# Nanobody design against a Roseivirga N-acetyltransferase domain-containing protein

Target sequence: MESRLKSDDLGGEFQVWEGEAKVAYMMFSKPFADRIIIQHTQVDQSQKGKGLGKLLFDQMIDYATKNGLLVVPRCNFTQRMFEKYPEYRGLL

Starting nanobody, numbered sequentially along the chain: QVQLVESGGGLVQVGGSLRLSCVVSGSTFSTNVVGWYRQAPGKRREMVADINPFGSTDYAGSVKGRFTISRDNAKKTSYLQMNNVKPEDTGVYYCRLNSSNIYWGQGTQVTVSS

Co-folded model of the target and the binder:
């Protein structure tokens, strides 16, 4: 499995690939310079139970932390992850 | 090679309706988020709407309730239905696909006149 980040100045997508298939992603937008808005998170049903959602979340947290960005969680998965891991709520 | 081709732009009167289309070729469509963005002269390109493979949508606050994004995976096409248009909706509308890379169309002009 291979992790990728594809982005431009308007937003991007954290992706997990198995060969040539995108099996999970977390899509964000960047309407302001100081934050990202997490809009969609999806894990392919064939890959559920492999921790790919947590992997995407951790990659997003690392990206936001390294770039000094706040995070606005609009998708349900990301909202639940911030509830489950309160140590990251300082990015909200 | 990946191509996104927008169509359906033009002149529309305030309060009117217009439907934009984005046809995608050269890439997987049905498993990817597709979005619509717009740019007015002298302004930054901004998100208007996006839709994921399962039909979940998100909208900019300025268009919510007036615009509807949809997709037809069999035709590799996304639509943006623009209702009750306002002068501030004037701009070039771009389709965006989040695939192996981020791909953009060349845009279609929408001009709202009184």

All structures and binding outcomes here are computed predictions, and none comes from an experiment.

## CDR2 beside target Q39 and H40

Round 1 tries D50H in the binder's CDR2, where the aspartate hydrogen-bonds to target Q39 and H40. Our model suggests that the mutation hinders recognition, so the starting design remains the reference, the best design so far. H50 still bonds to both residues and adds packing against them and target M27, but binder D58 loses its hydrogen bond to Q39. The larger ring may disturb the neighbouring polar contacts.

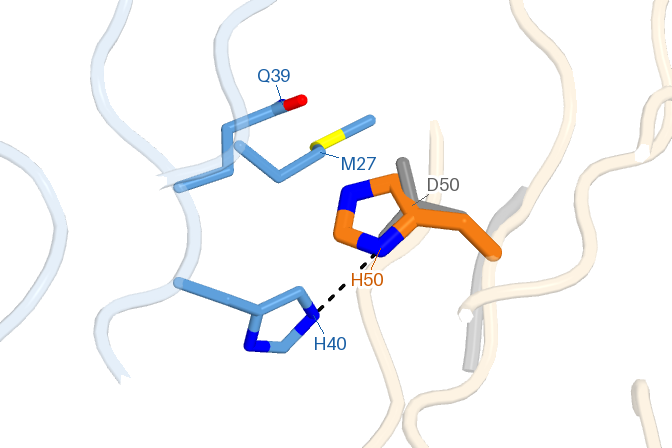
D50H beside target M27, Q39 and H40, with the old side chain in gray, the new one in orange and target residues in blue. Dashes in these pictures mark polar contacts in a single prediction; the text follows the consensus of the predictions, so the two can differ.

Round 2 pairs D50Y, at the same site, with P53L, at a CDR2 proline that only grazes target Y25. Modeling suggests that the binder loses a great deal of affinity, and both mutations are dropped. L53 rests against Y25, while Y50 lies against target M27, Q39 and H40 without hydrogen bonding. Binder N52 loses its contact with H40, and binder D58 its bond to Q39. Bulk at position 50 is again a plausible cause, though P53L may contribute.

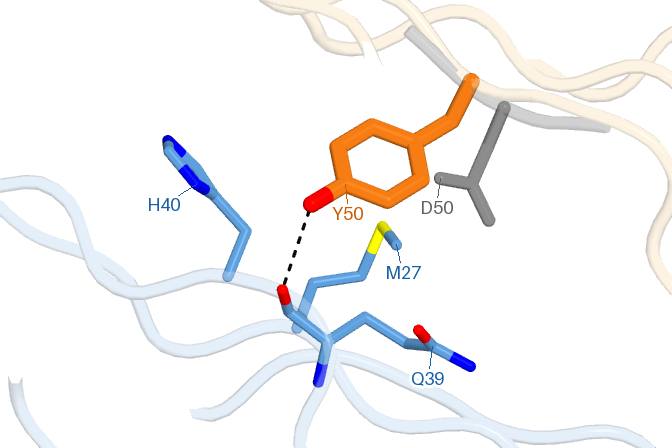
D50Y with target M27, Q39 and H40.

## CDR3 and the neighbouring loops

Round 3 combines N32I, P53V and R96E. In the reference, N32 of CDR1 hydrogen-bonds to target K22, P53 brushes target Y25, and R96 of CDR3 forms a salt bridge with target D8 and bonds to the backbone of target G11. The variant is predicted to bind far worse and is discarded. The model cannot place it reliably, so its contacts are unknown. A glutamate facing D8 would probably be repelled, but the mutations cannot be judged separately.

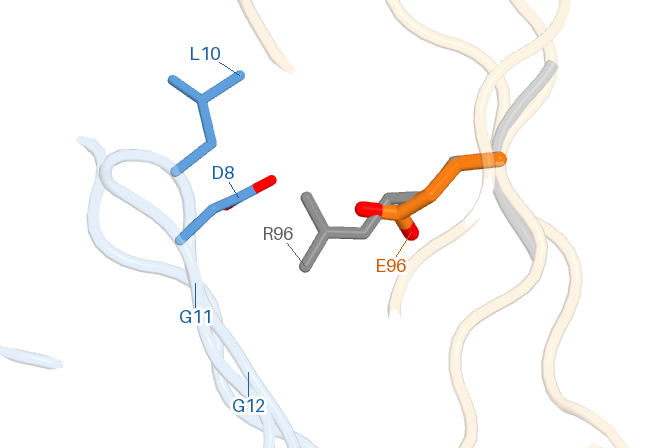
R96E laid onto the reference pose, with target D8, L10, G11 and G12.

Round 4 makes P53L, R96L and N98D. Besides the proline near target Y25 and the arginine paired with target D8, this replaces a CDR3 asparagine that leans on target E13 and bonds through its backbone to target K22. The change is predicted to hurt binding severely and is not kept. No dependable pose emerges. Loss of R96, shared with round 3, is one possible reason, and an aspartate next to the acidic E13 is another.

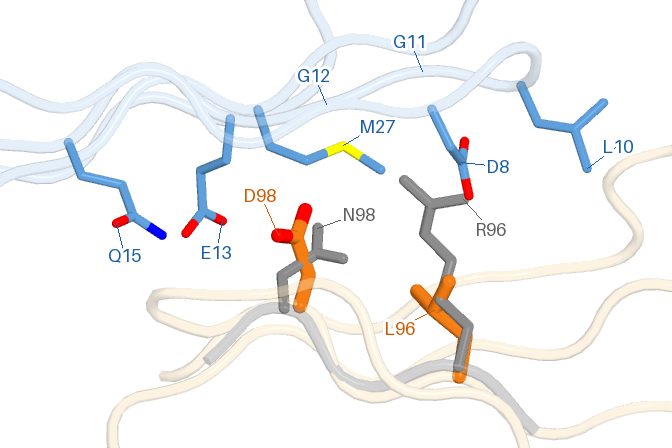
N98D and R96L laid onto the reference pose, with target residues including D8, G11, E13 and Q15.

Round 5 introduces S100D and N101L in CDR3, where the serine sits against target W17 and the asparagine hydrogen-bonds to target K6. The variant is modelled as about as good a binder as the reference, which stays in place. D100 keeps the W17 contact, L101 hardly reaches K6, and binder D58 gains packing against target R74. The bond to K6 appears dispensable, unless the other changes make up for it.

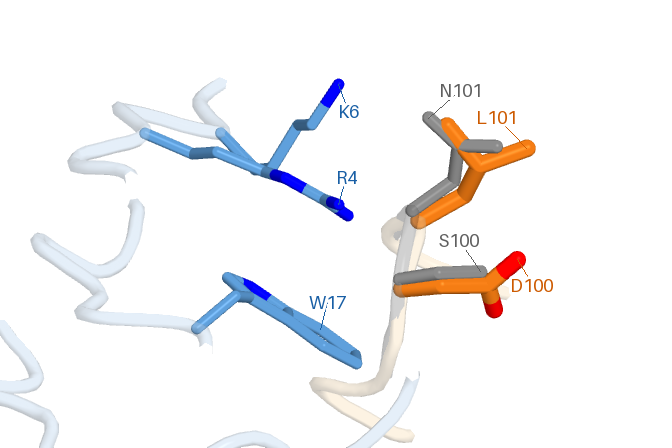
S100D and N101L with target R4, K6 and W17.

## The loops facing target Q15, Y25 and Q39

Round 6 brings together N32W, D50Y and P53V. The original asparagine bonds to target K22, the aspartate bonds to target Q39 and H40, and the proline lies at the edge of target Y25. Built into the reference, these mutations are expected to loosen binding greatly, and none is kept. The pose is too uncertain to read contacts from. D50Y also features in the large loss of round 2, which makes it a suspect, although a bulky tryptophan at position 32 could matter too.

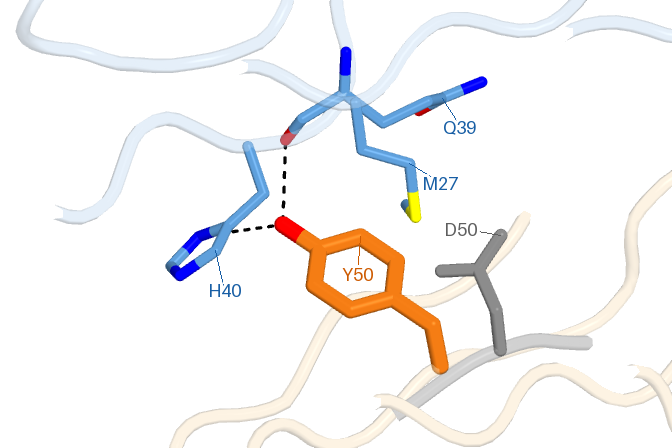
D50Y beside target M27, Q39 and H40.

Round 7 tests T31Y, D58E and S99A, one in each CDR. T31 lightly touches target K22 and Y25, D58 bonds to target Q39 and forms a salt bridge with target R74, and the S99 backbone bonds to target Q15. Our model suggests that the set strongly hinders recognition, so the reference stands. E58 keeps the salt bridge but only packs against Q39, Y31 just reaches K22, and A99 keeps the backbone bond. Binder N98 also loses its contact with target E13. The longer glutamate may fit Q39 poorly, but these modest shifts do not fully explain so large a loss.

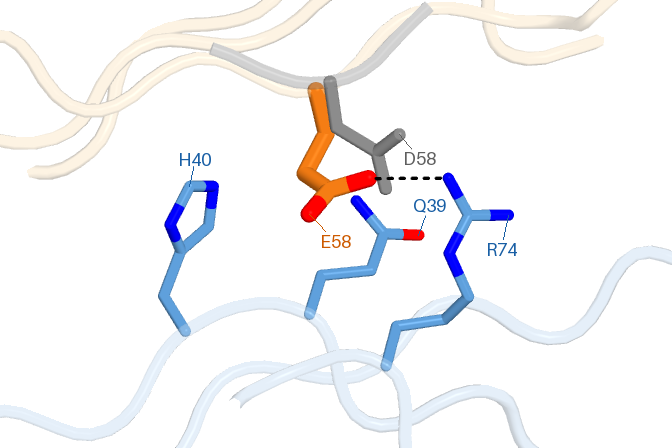
D58E with target Q39, H40 and R74.

Round 8 makes S99I alone, at the residue whose backbone bonds to target Q15. Modeling suggests that the binder roughly retains its affinity, and the reference is unchanged. The bond survives, as it does with alanine, presumably because it needs no particular side chain. Binder V33 and D50 gain contact with target M27, and binder N98 bonds to the backbone of target K6. These gains may be offset as binder N101 and I102 lose their K6 contacts and binder W104 loses its bond to target D8.

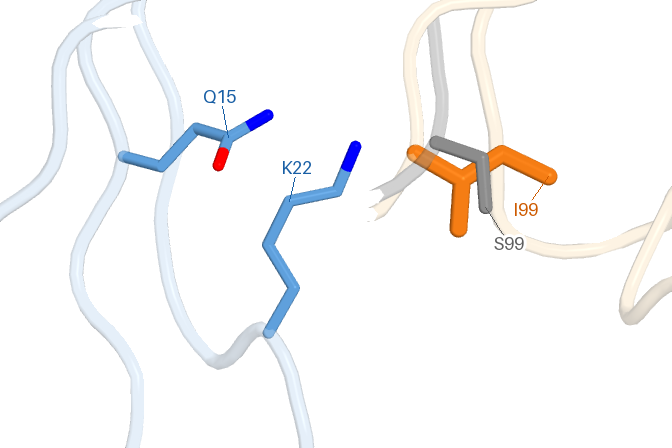
S99I with target Q15 and K22.

Round 9 tries P53E, replacing the proline that skims target Y25. The variant is predicted to bind better and becomes the reference. E53 both packs against Y25 and hydrogen-bonds to it, while binder N101 gives up its bond to target K6. Glutamate probably suits this site because its methylenes can lie along the tyrosine ring and its carboxylate can accept a bond from the hydroxyl. Leucine and valine cannot bond this way, but they appear here only alongside other mutations.

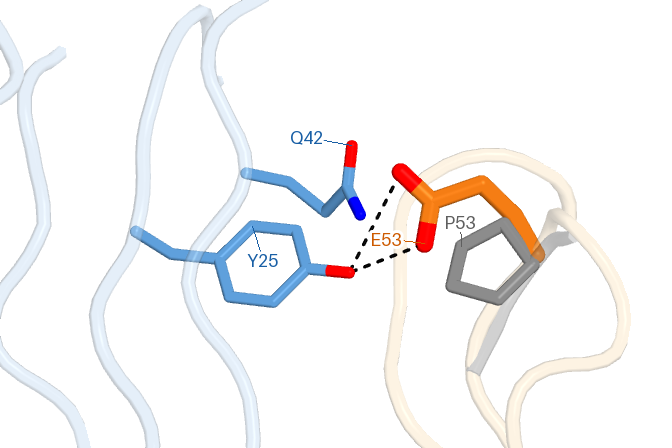
P53E with target Y25 and Q42.

## The edges near target K6 and R74

Round 10 makes N101D, at a CDR3 residue that now has only a glancing contact with target K6. The change is predicted to be neutral for binding and is not carried forward. D101 remains just as peripheral and forms no salt bridge. Opposite charges probably gain little when they are so loosely in contact.

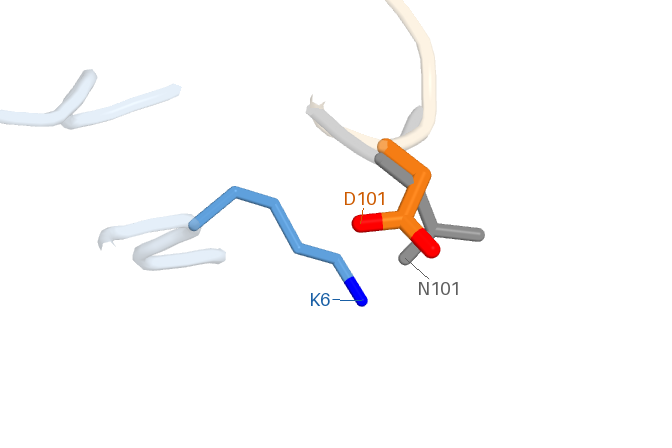
N101D with target K6.

Round 11 tests Y59K in CDR2, where the tyrosine scarcely meets target R74. The model rates the variant about as good a binder as the reference, and Y59 stays. K59 is equally marginal, which may be why a positive charge near the arginine carries no evident cost.

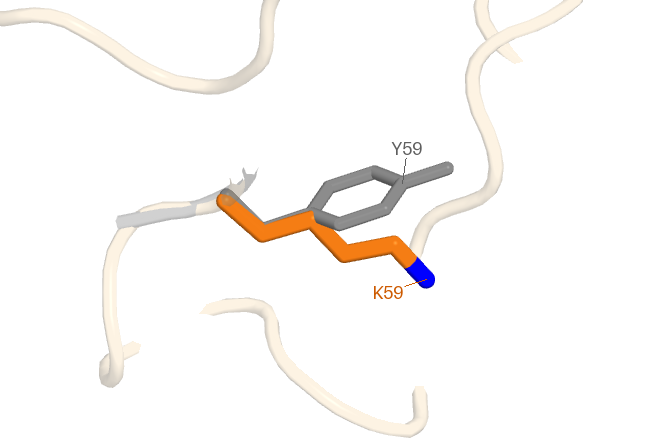
Y59K, with no target residue close enough to be drawn.

## Around target H40 and Q42, and along CDR3

Round 12 pairs F54Q with S56A in CDR2. The phenylalanine lies against target Q42, and the serine just reaches target H40. Introduced into the reference, the pair is expected to loosen binding sharply, and it is dropped. The model finds no trustworthy pose. Losing the broad hydrophobic surface of F54 is a reasonable explanation, but a contribution from S56A cannot be excluded.

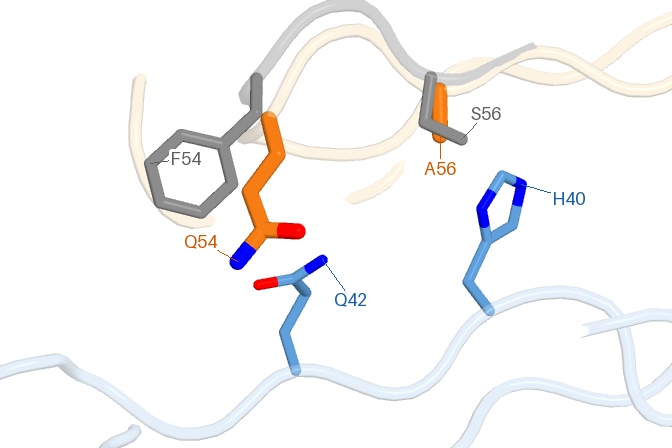
F54Q and S56A laid onto the reference pose, with target H40 and Q42.

Round 13 combines S56V and S100D, replacing the serine that grazes target H40 and the one resting on target W17. Our model suggests that the pair enhances recognition, and both join E53 in the new reference. V56 now packs against H40, while D100 maintains the W17 contact. The branched valine may fill space that serine leaves open beside the histidine. The neutral result with S100D in round 5 fits that reading, though neither mutation is tested alone.

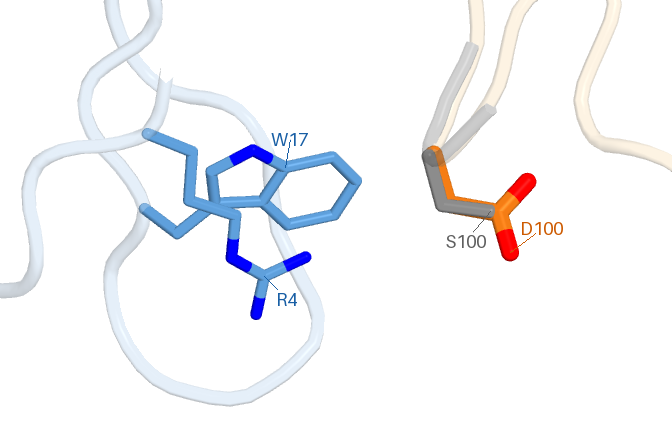
S100D with target R4 and W17.

Round 14 makes V33T, F54V and I102R. V33 of CDR1 sits against target Y25 and H40, F54 against target Q42, and I102 of CDR3 against target S7 and D8. Modeling suggests that the binder loses much of its affinity, so the reference holds. With no reliable pose, there are no new contacts to inspect. Each mutation makes a hydrophobic contact residue smaller or more polar, and any of them could be responsible.

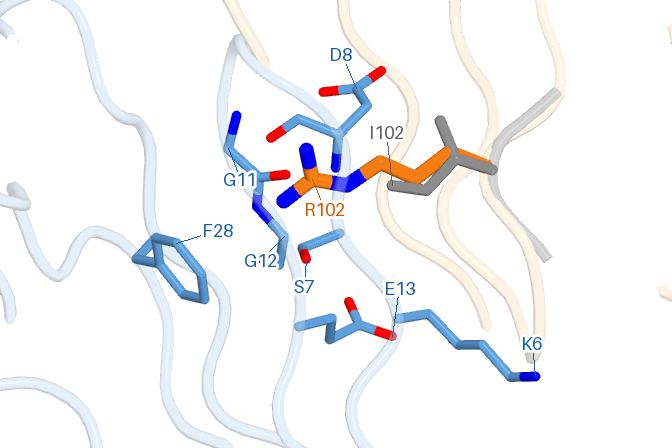
I102R laid onto the reference pose, with target residues including K6, S7, D8 and E13.

Round 15 tries V33Y, N98K and I102W. The valine contacts target Y25 and H40, the asparagine's backbone bonds to target K22, and the isoleucine contacts target S7 and D8. The variant is predicted to bind far worse and is set aside. Its placement is again uncertain. All the replacements are larger, so crowding is plausible. Positions 33 and 102 change in both this round and round 14, but neither is isolated.

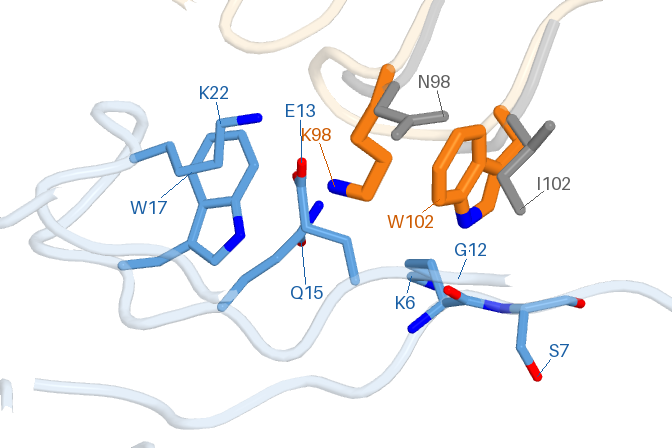
I102W and N98K laid onto the reference pose, with target residues including K6, S7, E13, Q15 and K22.

## CDR1 and CDR2 at target K22, R74 and Q42

Round 16 combines T31S, D58F and N101D. T31 brushes target K22 and Y25, D58 has its hydrogen bond to target Q39 and salt bridge with target R74, and N101 skims target K6. The change is predicted to help binding, and all three mutations enter the reference. F58 packs against target I37, Q39 and R74, and S31 forms hydrogen bonds with K22 that involve each residue's backbone. D101 stays peripheral. Meanwhile, binder N32 loses its bond to K22, binder R44 its packing with target L10, and binder W104 its bond to target D8.

Since N101D alone is neutral in round 10, the gain probably comes from T31S, D58F or both. An aromatic ring can cover I37 and the aliphatic parts of Q39 and R74, which may repay the lost salt bridge.

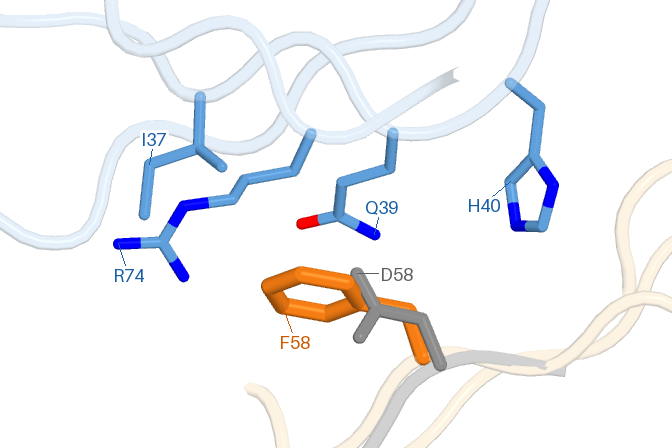
D58F with target I37, Q39, H40 and R74.

Round 17 tests S31V, at the serine now hydrogen-bonded to target K22. The variant is computed to be about as good a binder as the reference, so S31 stays. V31 keeps the bond from its own backbone, loses the one to the K22 backbone, and packs against target K22 and Y25. Binder S99 takes over from binder N98 in bonding to K22, and binder W104 regains its bond to target D8. Packing seems able to stand in for the serine hydroxyl.

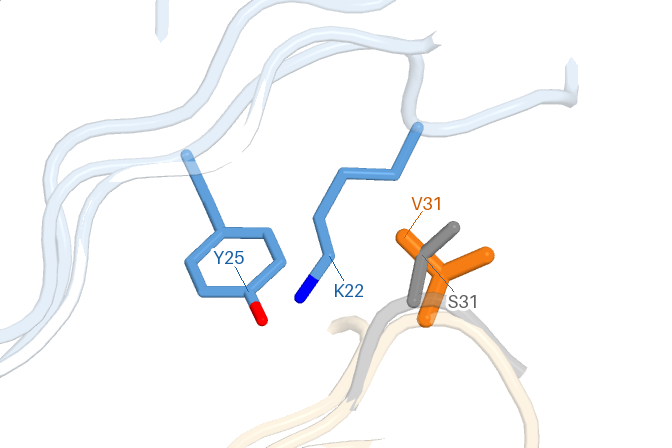
S31V with target K22 and Y25.

Round 18 makes F54L, replacing the ring that rests on target Q42. Placed in the reference, the mutation is expected to preserve binding, and it is not adopted. L54 makes only faint contact with Q42, while binder N52 gains a hydrogen bond to target Y25. The aromatic ring itself therefore seems unnecessary, and a fairly large hydrophobic side chain may be enough.

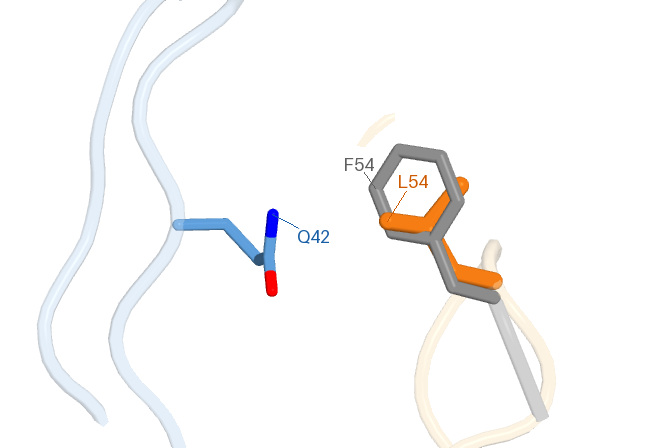
F54L with target Q42.

## The whole interface

The best design is the reference from round 16, carrying T31S, P53E, S56V, D58F, S100D and N101D. It is predicted to bind far better than the starting nanobody, and its interface is modelled with confidence.

Final sequence: QVQLVESGGGLVQVGGSLRLSCVVSGSTFSSNVVGWYRQAPGKRREMVADINEFGVTFYAGSVKGRFTISRDNAKKTSYLQMNNVKPEDTGVYYCRLNSDDIYWGQGTQVTVSS

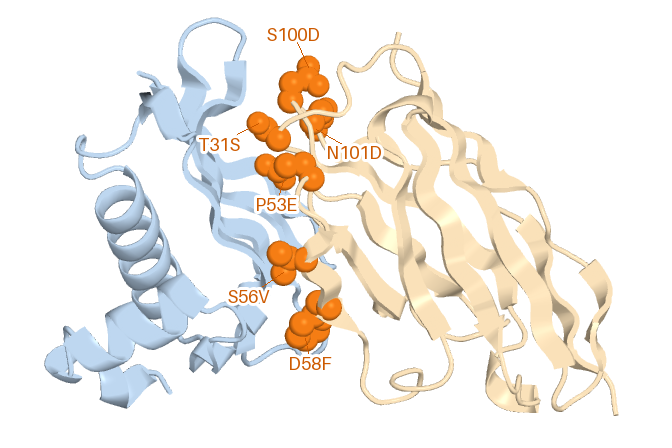
The final complex, with the target in pale blue, the binder in pale orange and the side chains that differ from the start as orange spheres.

The predictions favor a small polar residue in CDR2 with packing residues around it. Binder D50 hydrogen-bonds to target Q39 and H40, binder N52 and V56 lie against H40, and binder F58 covers target I37, Q39 and R74. Position 53 favors a glutamate that can both pack against and bond to target Y25, the only gain traced to a single mutation. Position 54, beside target Q42, accepts phenylalanine or leucine.

In CDR1, the predictions favor keeping V33 against target Y25, M27 and H40, with serine or valine at position 31 beside target K22. In CDR3, they favor R96 paired with target D8 and I102 against target S7 and D8. The evidence for positions 33, 96 and 102 comes only from combined mutations. The backbones of binder N98 and S99 bond to target K22 and Q15, respectively. Framework residues Y37, R45 and W104 surround target L10, and R44 bonds to the target backbone, although none of these framework positions is tested.

The predictions argue against bulky rings at binder position 50 and, less certainly, against removing R96, making position 54 small or polar, or putting polar or oversized residues at 33 and 102. The single substitutions tried at 59, 99 and 101 change little. Overall, the modelled gains come from keeping the polar contacts of D50 and R96 while adding close contact along the target's strands, mostly from CDR2.